# Editing a minibinder against an XRE-family antidote protein

The target is the plasmid maintenance system antidote protein, XRE family, from Paludibacter propionicigenes.

Target sequence: METFANNIIPFSPTHSGEILRDEIEFINISQRKLATQMGVSYTALNEILNLKRSVSVEFALRVEAVLGLEAEMLMNMQSRYNIQIARTDKTSMQQINRIDSVI

Starting binder: SKEEAKRELARAFALAAYRVAANGEDLDLAREQMEKLIEEAKEGGLDDIAERLEKAQEKFSSEELVDKLEYLASNPGMTPEERLEAFFELADAA

Here is the predicted structure of the unmutated complex.
Amino acid sequence: METFANNIIPFSPTHSGEILRDEIEFINISQRKLATQMGVSYTALNEILNLKRSVSVEFALRVEAVLGLEAEMLMNMQSRYNIQIARTDKTSMQQINRIDSVI
Amino acid sequence: SKEEAKRELARAFALAAYRVAANGEDLDLAREQMEKLIEEAKEGGLDDIAERLEKAQEKFSSEELVDKLEYLASNPGMTPEERLEAFFELADAA
């Protein structure tokens, strides 16, 4: 019988939008109602929830005010995600990999 | 109810895993989060789950605990309840 812990998939970075999806499901709030309460457009919220847009500082602070999720946690997670995705992009890394370290 | 307390504890576990993943350089944070989860489980009348959490964290070094929580935070499509059960399965296998 296969278990939940029997997954050997390598580390995959978490976009802050995934945390928001978990919370929206837990409290059972619609995206439109949440966007209204946060004072953001539905499009901005939807794009973050679909991992198409990064969480900004202002957006994170609005999430904190409405949902109680720590803005710093959201920003740290988003930064780790952005860096991980960039490192796997071979085109972007070609130029960076040519840079010589001064250390 | 016990069912509501279990649902809330699983949510708290998922959030704890996200916090640890967001702050992976802070090795003490994982233990602090686990202690809070254990206390929450006891307050919710979930003494069996509190005992499982205590035993699970004893099996991991601080670095292993961080690695497991980051792994659990990184797997898309898991519900909070599934993440918590996977944590127990990882501890049982250790």
């Amino acid at each position: 019988m296969e278990t939940f812990a029997n997954n050997i998939i390598p580390f995959s970075p978490t976009h802050s939008g995934e945390i928001l999806r978990d919370e929206i499901e837990f409290i059972n709030i619609s995206q439109r109602k949440l966007a209204t309460q946060m004072g953001v457009s539905y499009t901005a919220l939807n794009e973050i929830l679909n991992l198409k847009r990064s969480v900004s500082v202002e957006f994170a602070l609005r999430v904190e005010a409405v949902l109680g999720l720590e803005a710093e946690m959201l920003m740290n997670m988003q930064s780790r995600y952005n860096i991980q995705i960039a490192r796997t992009d071979k085109t972007s890394m070609q130029q960076i990999n040519r840079i010589d370290s001064v250390i | 109810s016990k069912e509501e307390a279990k649902r809330e504890l699983a949510r708290a576990f998922a959030l704890a895993a996200y916090r640890v993943a967001a702050n992976g350089e802070d090795l003490d944070l994982a233990r602090e989060q686990m202690e809070k989860l254990i206390e929450e489980a006891k307050e919710g009348g979930l003494d069996d789950i509190a005992e499982r959490l205590e035993k699970a964290q004893e099996k991991f070094s601080s670095e292993e605990l961080v690695d497991k929580l980051e792994y659990l935070a990184s797997n898309p499509g898991m519900t909070p309840e599934e993440r918590l059960e996977a944590f127990f399965e990882l501890a049982d296998a250790a």

Every structure and outcome here is a model's prediction; nothing has been measured.

## Round 1: K68→F

Does K68→F hurt binding?

Prediction: No, it helps, and this variant becomes the template, the design that later edits build on and are compared with.

Neither side chain at this helix 4 position steadily touches the target. Binder L90 replaces E82 against target F4, and binder E89 loses its backbone hydrogen bonds to the target. These shifts do not clearly explain the gain.

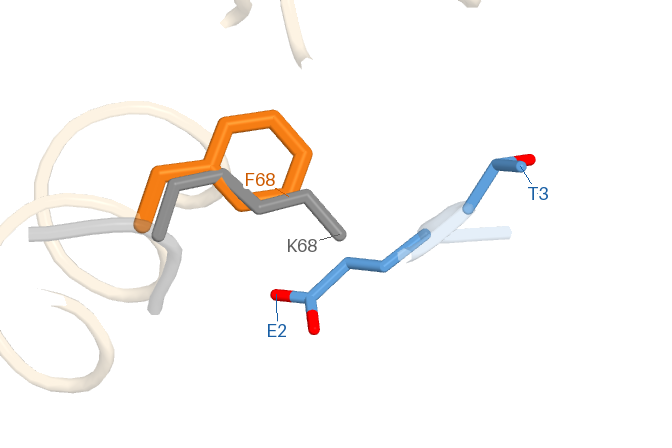
K68→F with target E2 and T3; in close-ups, old side chains are gray, new ones orange and target residues blue. In every panel, a dashed line is a polar contact in that particular model; the text goes by what most predictions agree on, which may be fewer bonds.

## Round 2: E8→L, N75→Q, P76→M

Do these edits weaken the interaction?

Prediction: Yes, greatly. The template stays.

Binder E8 only grazes target F26, loop residue P76 grazes target S12 and E18, and N75 has no steady partner. The variant has no reliable bound position, leaving the cause unclear.

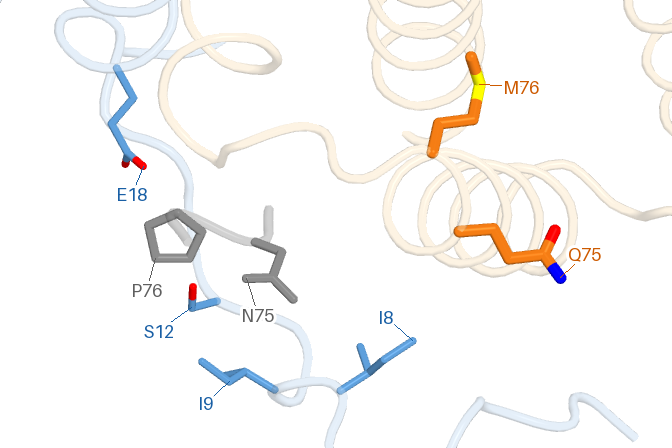
N75→Q and P76→M overlaid on the template's pose, with target I8, I9, S12 and E18.

## Round 3: E8→L, A21→V, E64→I

Would these be worth keeping?

Prediction: No, binding declines sharply.

Binder A21, in helix 1, rests against target M77 and hydrogen-bonds through its backbone to target R80, while E8 and E64 are peripheral. Branched valine may crowd that spot, but the variant cannot be placed confidently and no edit is isolated.

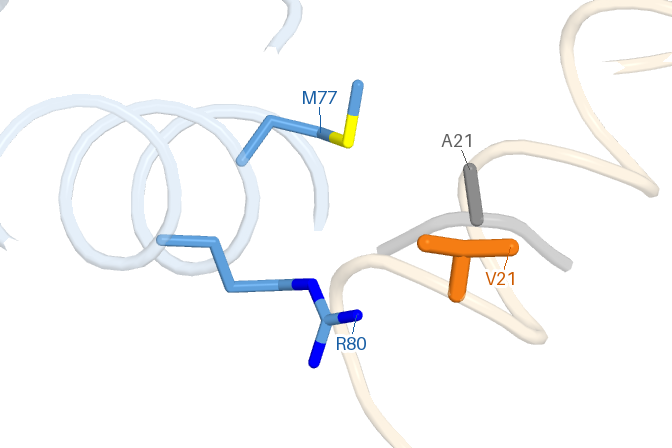
A21→V overlaid on the template's pose, with target M77 and R80.

## Round 4: R7→E, D67→K, S74→Q

Where does this variant land relative to the template?

Prediction: Far below it.

Binder R7 lies against target F26 and hydrogen-bonds to its backbone; shorter, acidic glutamate hardly reaches it. In helix 4, Q74 gives up serine's packing on target F11 and backbone hydrogen bond to S12, while K67 merely brushes target I8. Binder Y18 also loses packing on target T14 and D22. Any of these losses could contribute.

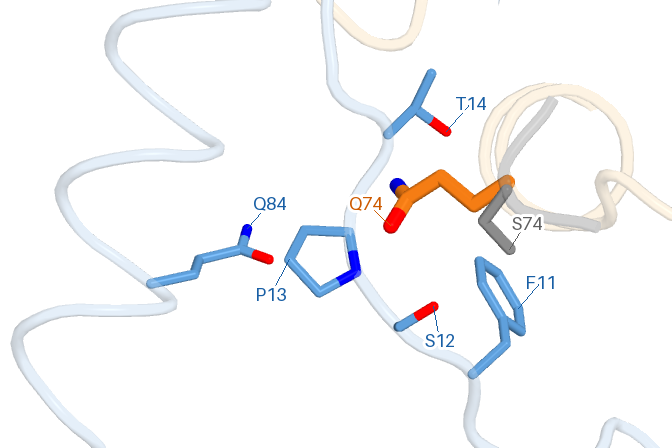
S74→Q with target F11, S12, P13, T14 and Q84.

## Round 5: A22→N

Does A22→N make the binder stick better?

Prediction: No, binding is much worse.

Binder A22, in helix 1, nestles against target M73 and M77. With asparagine, no convincing complex emerges. A larger, polar side chain probably fits poorly against these methionines.

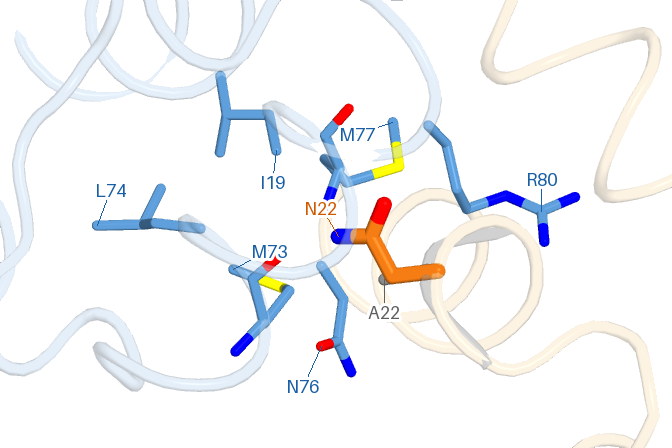
A22→N overlaid on the template's pose, with target I19, M73, L74, N76, M77 and R80.

## Round 6: E8→L, A14→R, P76→H

Should these go forward?

Prediction: Yes; they seem to boost binding, and all three join the template.

Binder L8 packs against target F26, which glutamate only skimmed. R14 reaches from helix 1, where alanine had no partner, to form salt bridges with target D22 and E23. H76 turns proline's glancing contact into packing on target S12, T14 and E18, with hydrogen bonds to the last two. Binder Y18 and A73 lose some contacts. Each edit looks complementary, but none can be credited alone.

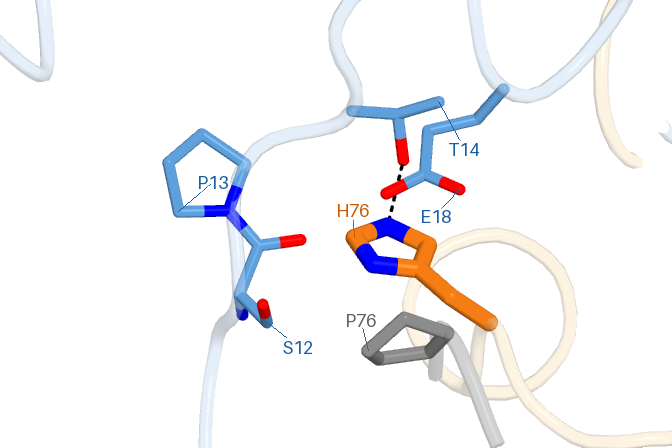
P76→H with target S12, P13, T14 and E18.

## Round 7: M34→L, F60→L

Do these edits hurt binding?

Prediction: No, binding is essentially unchanged. The template stays.

Both are hydrophobic swaps, in helix 2 and a loop, with no lasting target contact before or after.

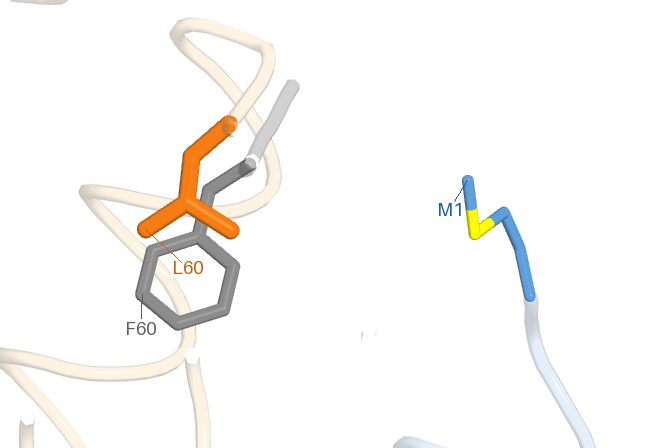
F60→L with target M1.

## Round 8: R7→E, F60→L, S74→A

Do these weaken the interaction?

Prediction: Yes, so they are dropped.

Binder E7 loses both of arginine's contacts with target F26. Position 74 only skims the target loop around S12 either way, and position 60 stays out of contact. R7→E is the likeliest cause, though it is not tested alone.

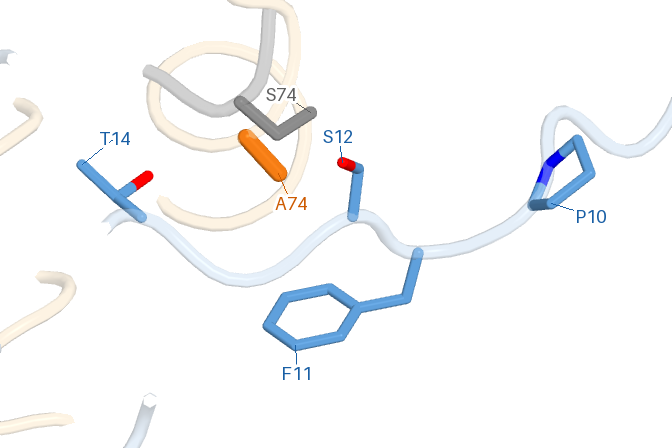
S74→A with target P10, F11, S12 and T14.

## Round 9: A21→F, Y71→F

Would this pair be worth adopting?

Prediction: No, binding falls steeply.

Binder F21 keeps alanine's contacts and adds packing on target F11 and R80. In helix 4, position 71 shifts from target F4 to I8 and I9. Yet binder R14 loses its hydrogen bond to the backbone of target D22, L15 leaves target E23, and H76 leaves target S12. The bulky ring at 21 may displace the binder, so added contacts need not mean a better fit.

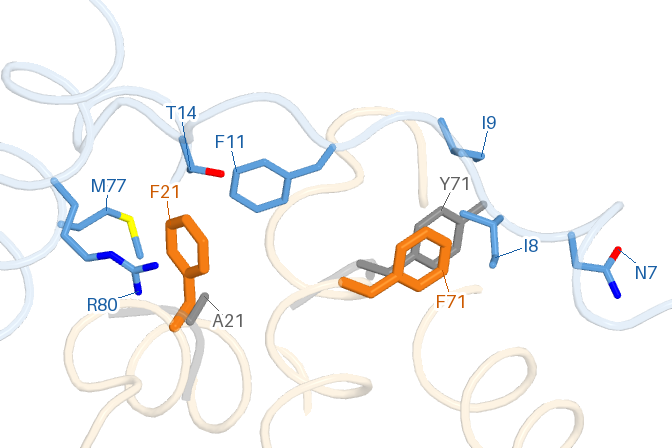
A21→F and Y71→F with target N7, I8, I9, F11, T14, M77 and R80.

## Round 10: R7→Q, E64→K, A91→S

How does this variant compare with the template?

Prediction: It lands below it.

Binder Q7 loses hold of target F26, while positions 64 and 91 have no steady partners. Binder A73 regains a backbone hydrogen bond to target T14. Since neutral glutamine also loses contact, arginine's reach may matter, beyond simply avoiding negative charge.

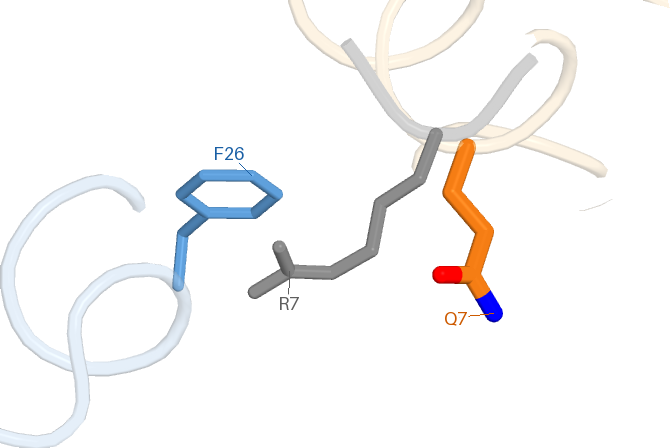
R7→Q with target F26.

## Round 11: K6→E, P80→A

Do these make the binder stick better?

Prediction: Yes, binding improves, and both enter the template.

Neither position, in helices 1 and 5, has a steady target contact, and binder E70 loses a salt bridge to target R80. Contacts do not explain the gain; an effect on the binder's own helices is possible.

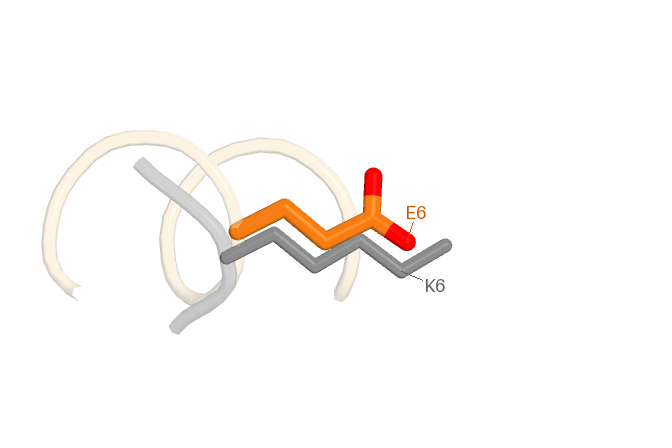
K6→E, with no target residue near enough to draw.

## Round 12: R14→Q, L15→E, D67→E

Should these be carried forward?

Prediction: No; they seem to undermine binding severely.

The variant has no dependable bound arrangement. Binder Q14 cannot keep arginine's salt bridge to target D22, and E15 puts an acid where leucine lay against target E23. Lost attraction and added repulsion are plausible causes. D67 had no steady contact to lose.

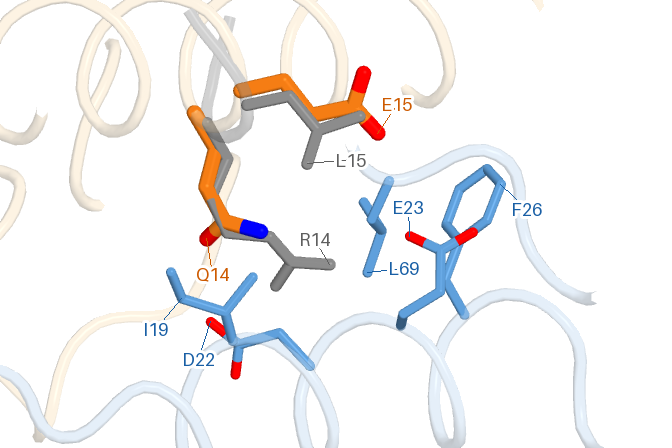
R14→Q and L15→E with target I19, D22, E23, F26 and L69.

## Round 13: Q33→E

Does Q33→E hurt binding?

Prediction: Yes, and the template stays.

This helix 2 position holds no target contact either way. Binder L15, S74 and H76 lose packing contacts, while R14, Y18 and Y71 each gain an interaction. The effect appears indirect, and its cause is unclear.

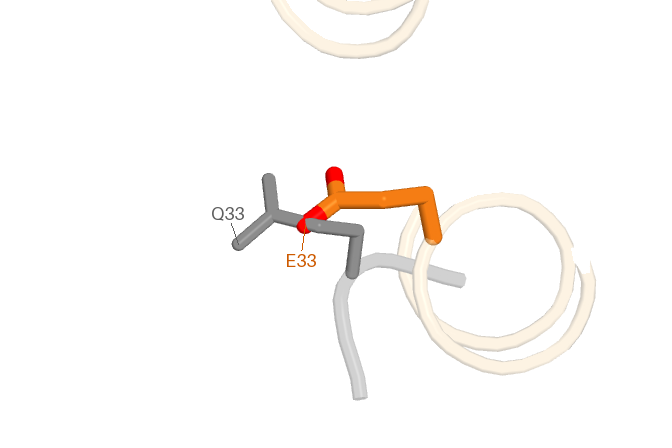
Q33→E, with no target residue near enough to draw.

## Round 14: R7→E, A22→I

Do these weaken the interaction?

Prediction: Yes, drastically.

The edits alter the binder's contacts with target F26 and with M73 and M77, and no confident complex results. Isoleucine is hydrophobic but, like asparagine, larger than alanine, suggesting limited room at 22. R7→E clouds that inference.

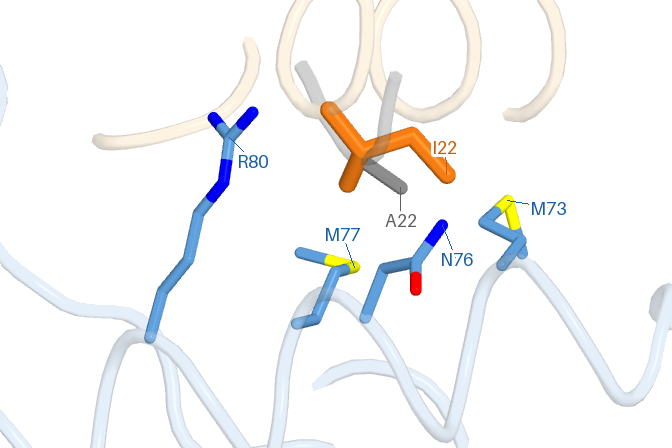
A22→I with target M73, N76, M77 and R80.

## Round 15: L15→N, E64→R, A73→R

Are these worth keeping?

Prediction: No, binding declines markedly.

Binder N15 trades packing on target E23 for a hydrogen bond. R73 hydrogen-bonds to target T14 and the S12 backbone, where alanine hardly touched, and R64 only brushes the target's N-terminal stretch. Binder R14's salt bridge moves from target D22 to E23, and S74 and H76 lose packing. The new hydrogen bonds apparently fail to compensate.

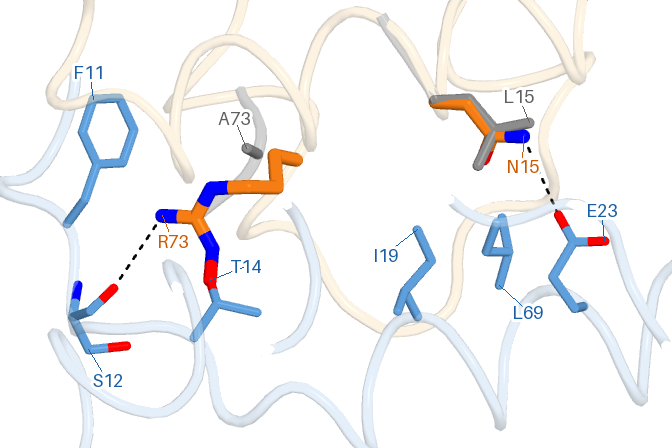
L15→N and A73→R with target F11, S12, T14, I19, E23 and L69.

## Round 16: N23→Q, E40→M, R83→K

Where does this variant land relative to the template?

Prediction: Above it, and all three edits are kept.

Binder Q23, in helix 1, preserves asparagine's hydrogen bond to target N76, and position 40 stays out of contact. K83, in helix 5, loses arginine's salt bridge to target D22, and binder H76 loses packing on target S12. The contacts offer no clear reason for the improvement.

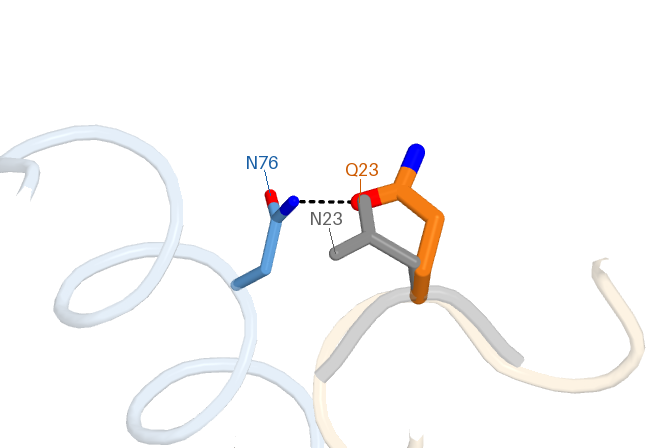
N23→Q with target N76.

## The final design

The best design carries K6→E, E8→L, A14→R, N23→Q, E40→M, K68→F, P76→H, P80→A and R83→K. It is predicted to bind far better than the start, with a confidently modelled interface.

Final binder: SKEEAERLLARAFRLAAYRVAAQGEDLDLAREQMEKLIEMAKEGGLDDIAERLEKAQEKFSSEELVDFLEYLASNHGMTAEEKLEAFFELADAA

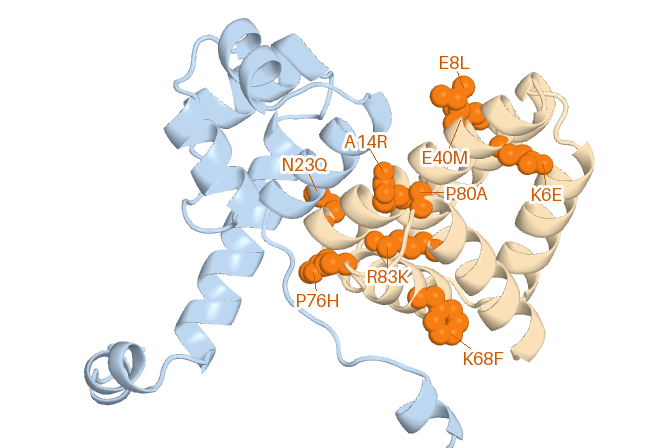
The final complex, with the target pale blue, the binder pale orange and side chains that differ from the start as orange spheres.

## What this target wants

The predictions favor a binder whose helix 1 carries most of the interface. R7, L8 and R11 offer long or hydrophobic side chains to target F26. Positively charged R11, R14 and R19 pair with target E23, D22 and E70, respectively, and L15 packs against E23. Aromatic Y18 covers target I19 and M77 while hydrogen-bonding to D22. Small A22 fits against target M73 and M77, and an amide at 23 reaches target N76.

Binder Y71 and S74 add packing along the target's I8–S12 loop, and H76 supplies a polar ring for target T14 and E18.

The predictions disfavor replacing R7, R14 or L15, putting an acid beside target D22 and E23, and enlarging A21 or A22. Most of that evidence comes from combined edits; among these, only A22→N is isolated. Positions without target contacts also deserve care, since K68→F helps predicted binding and Q33→E harms it.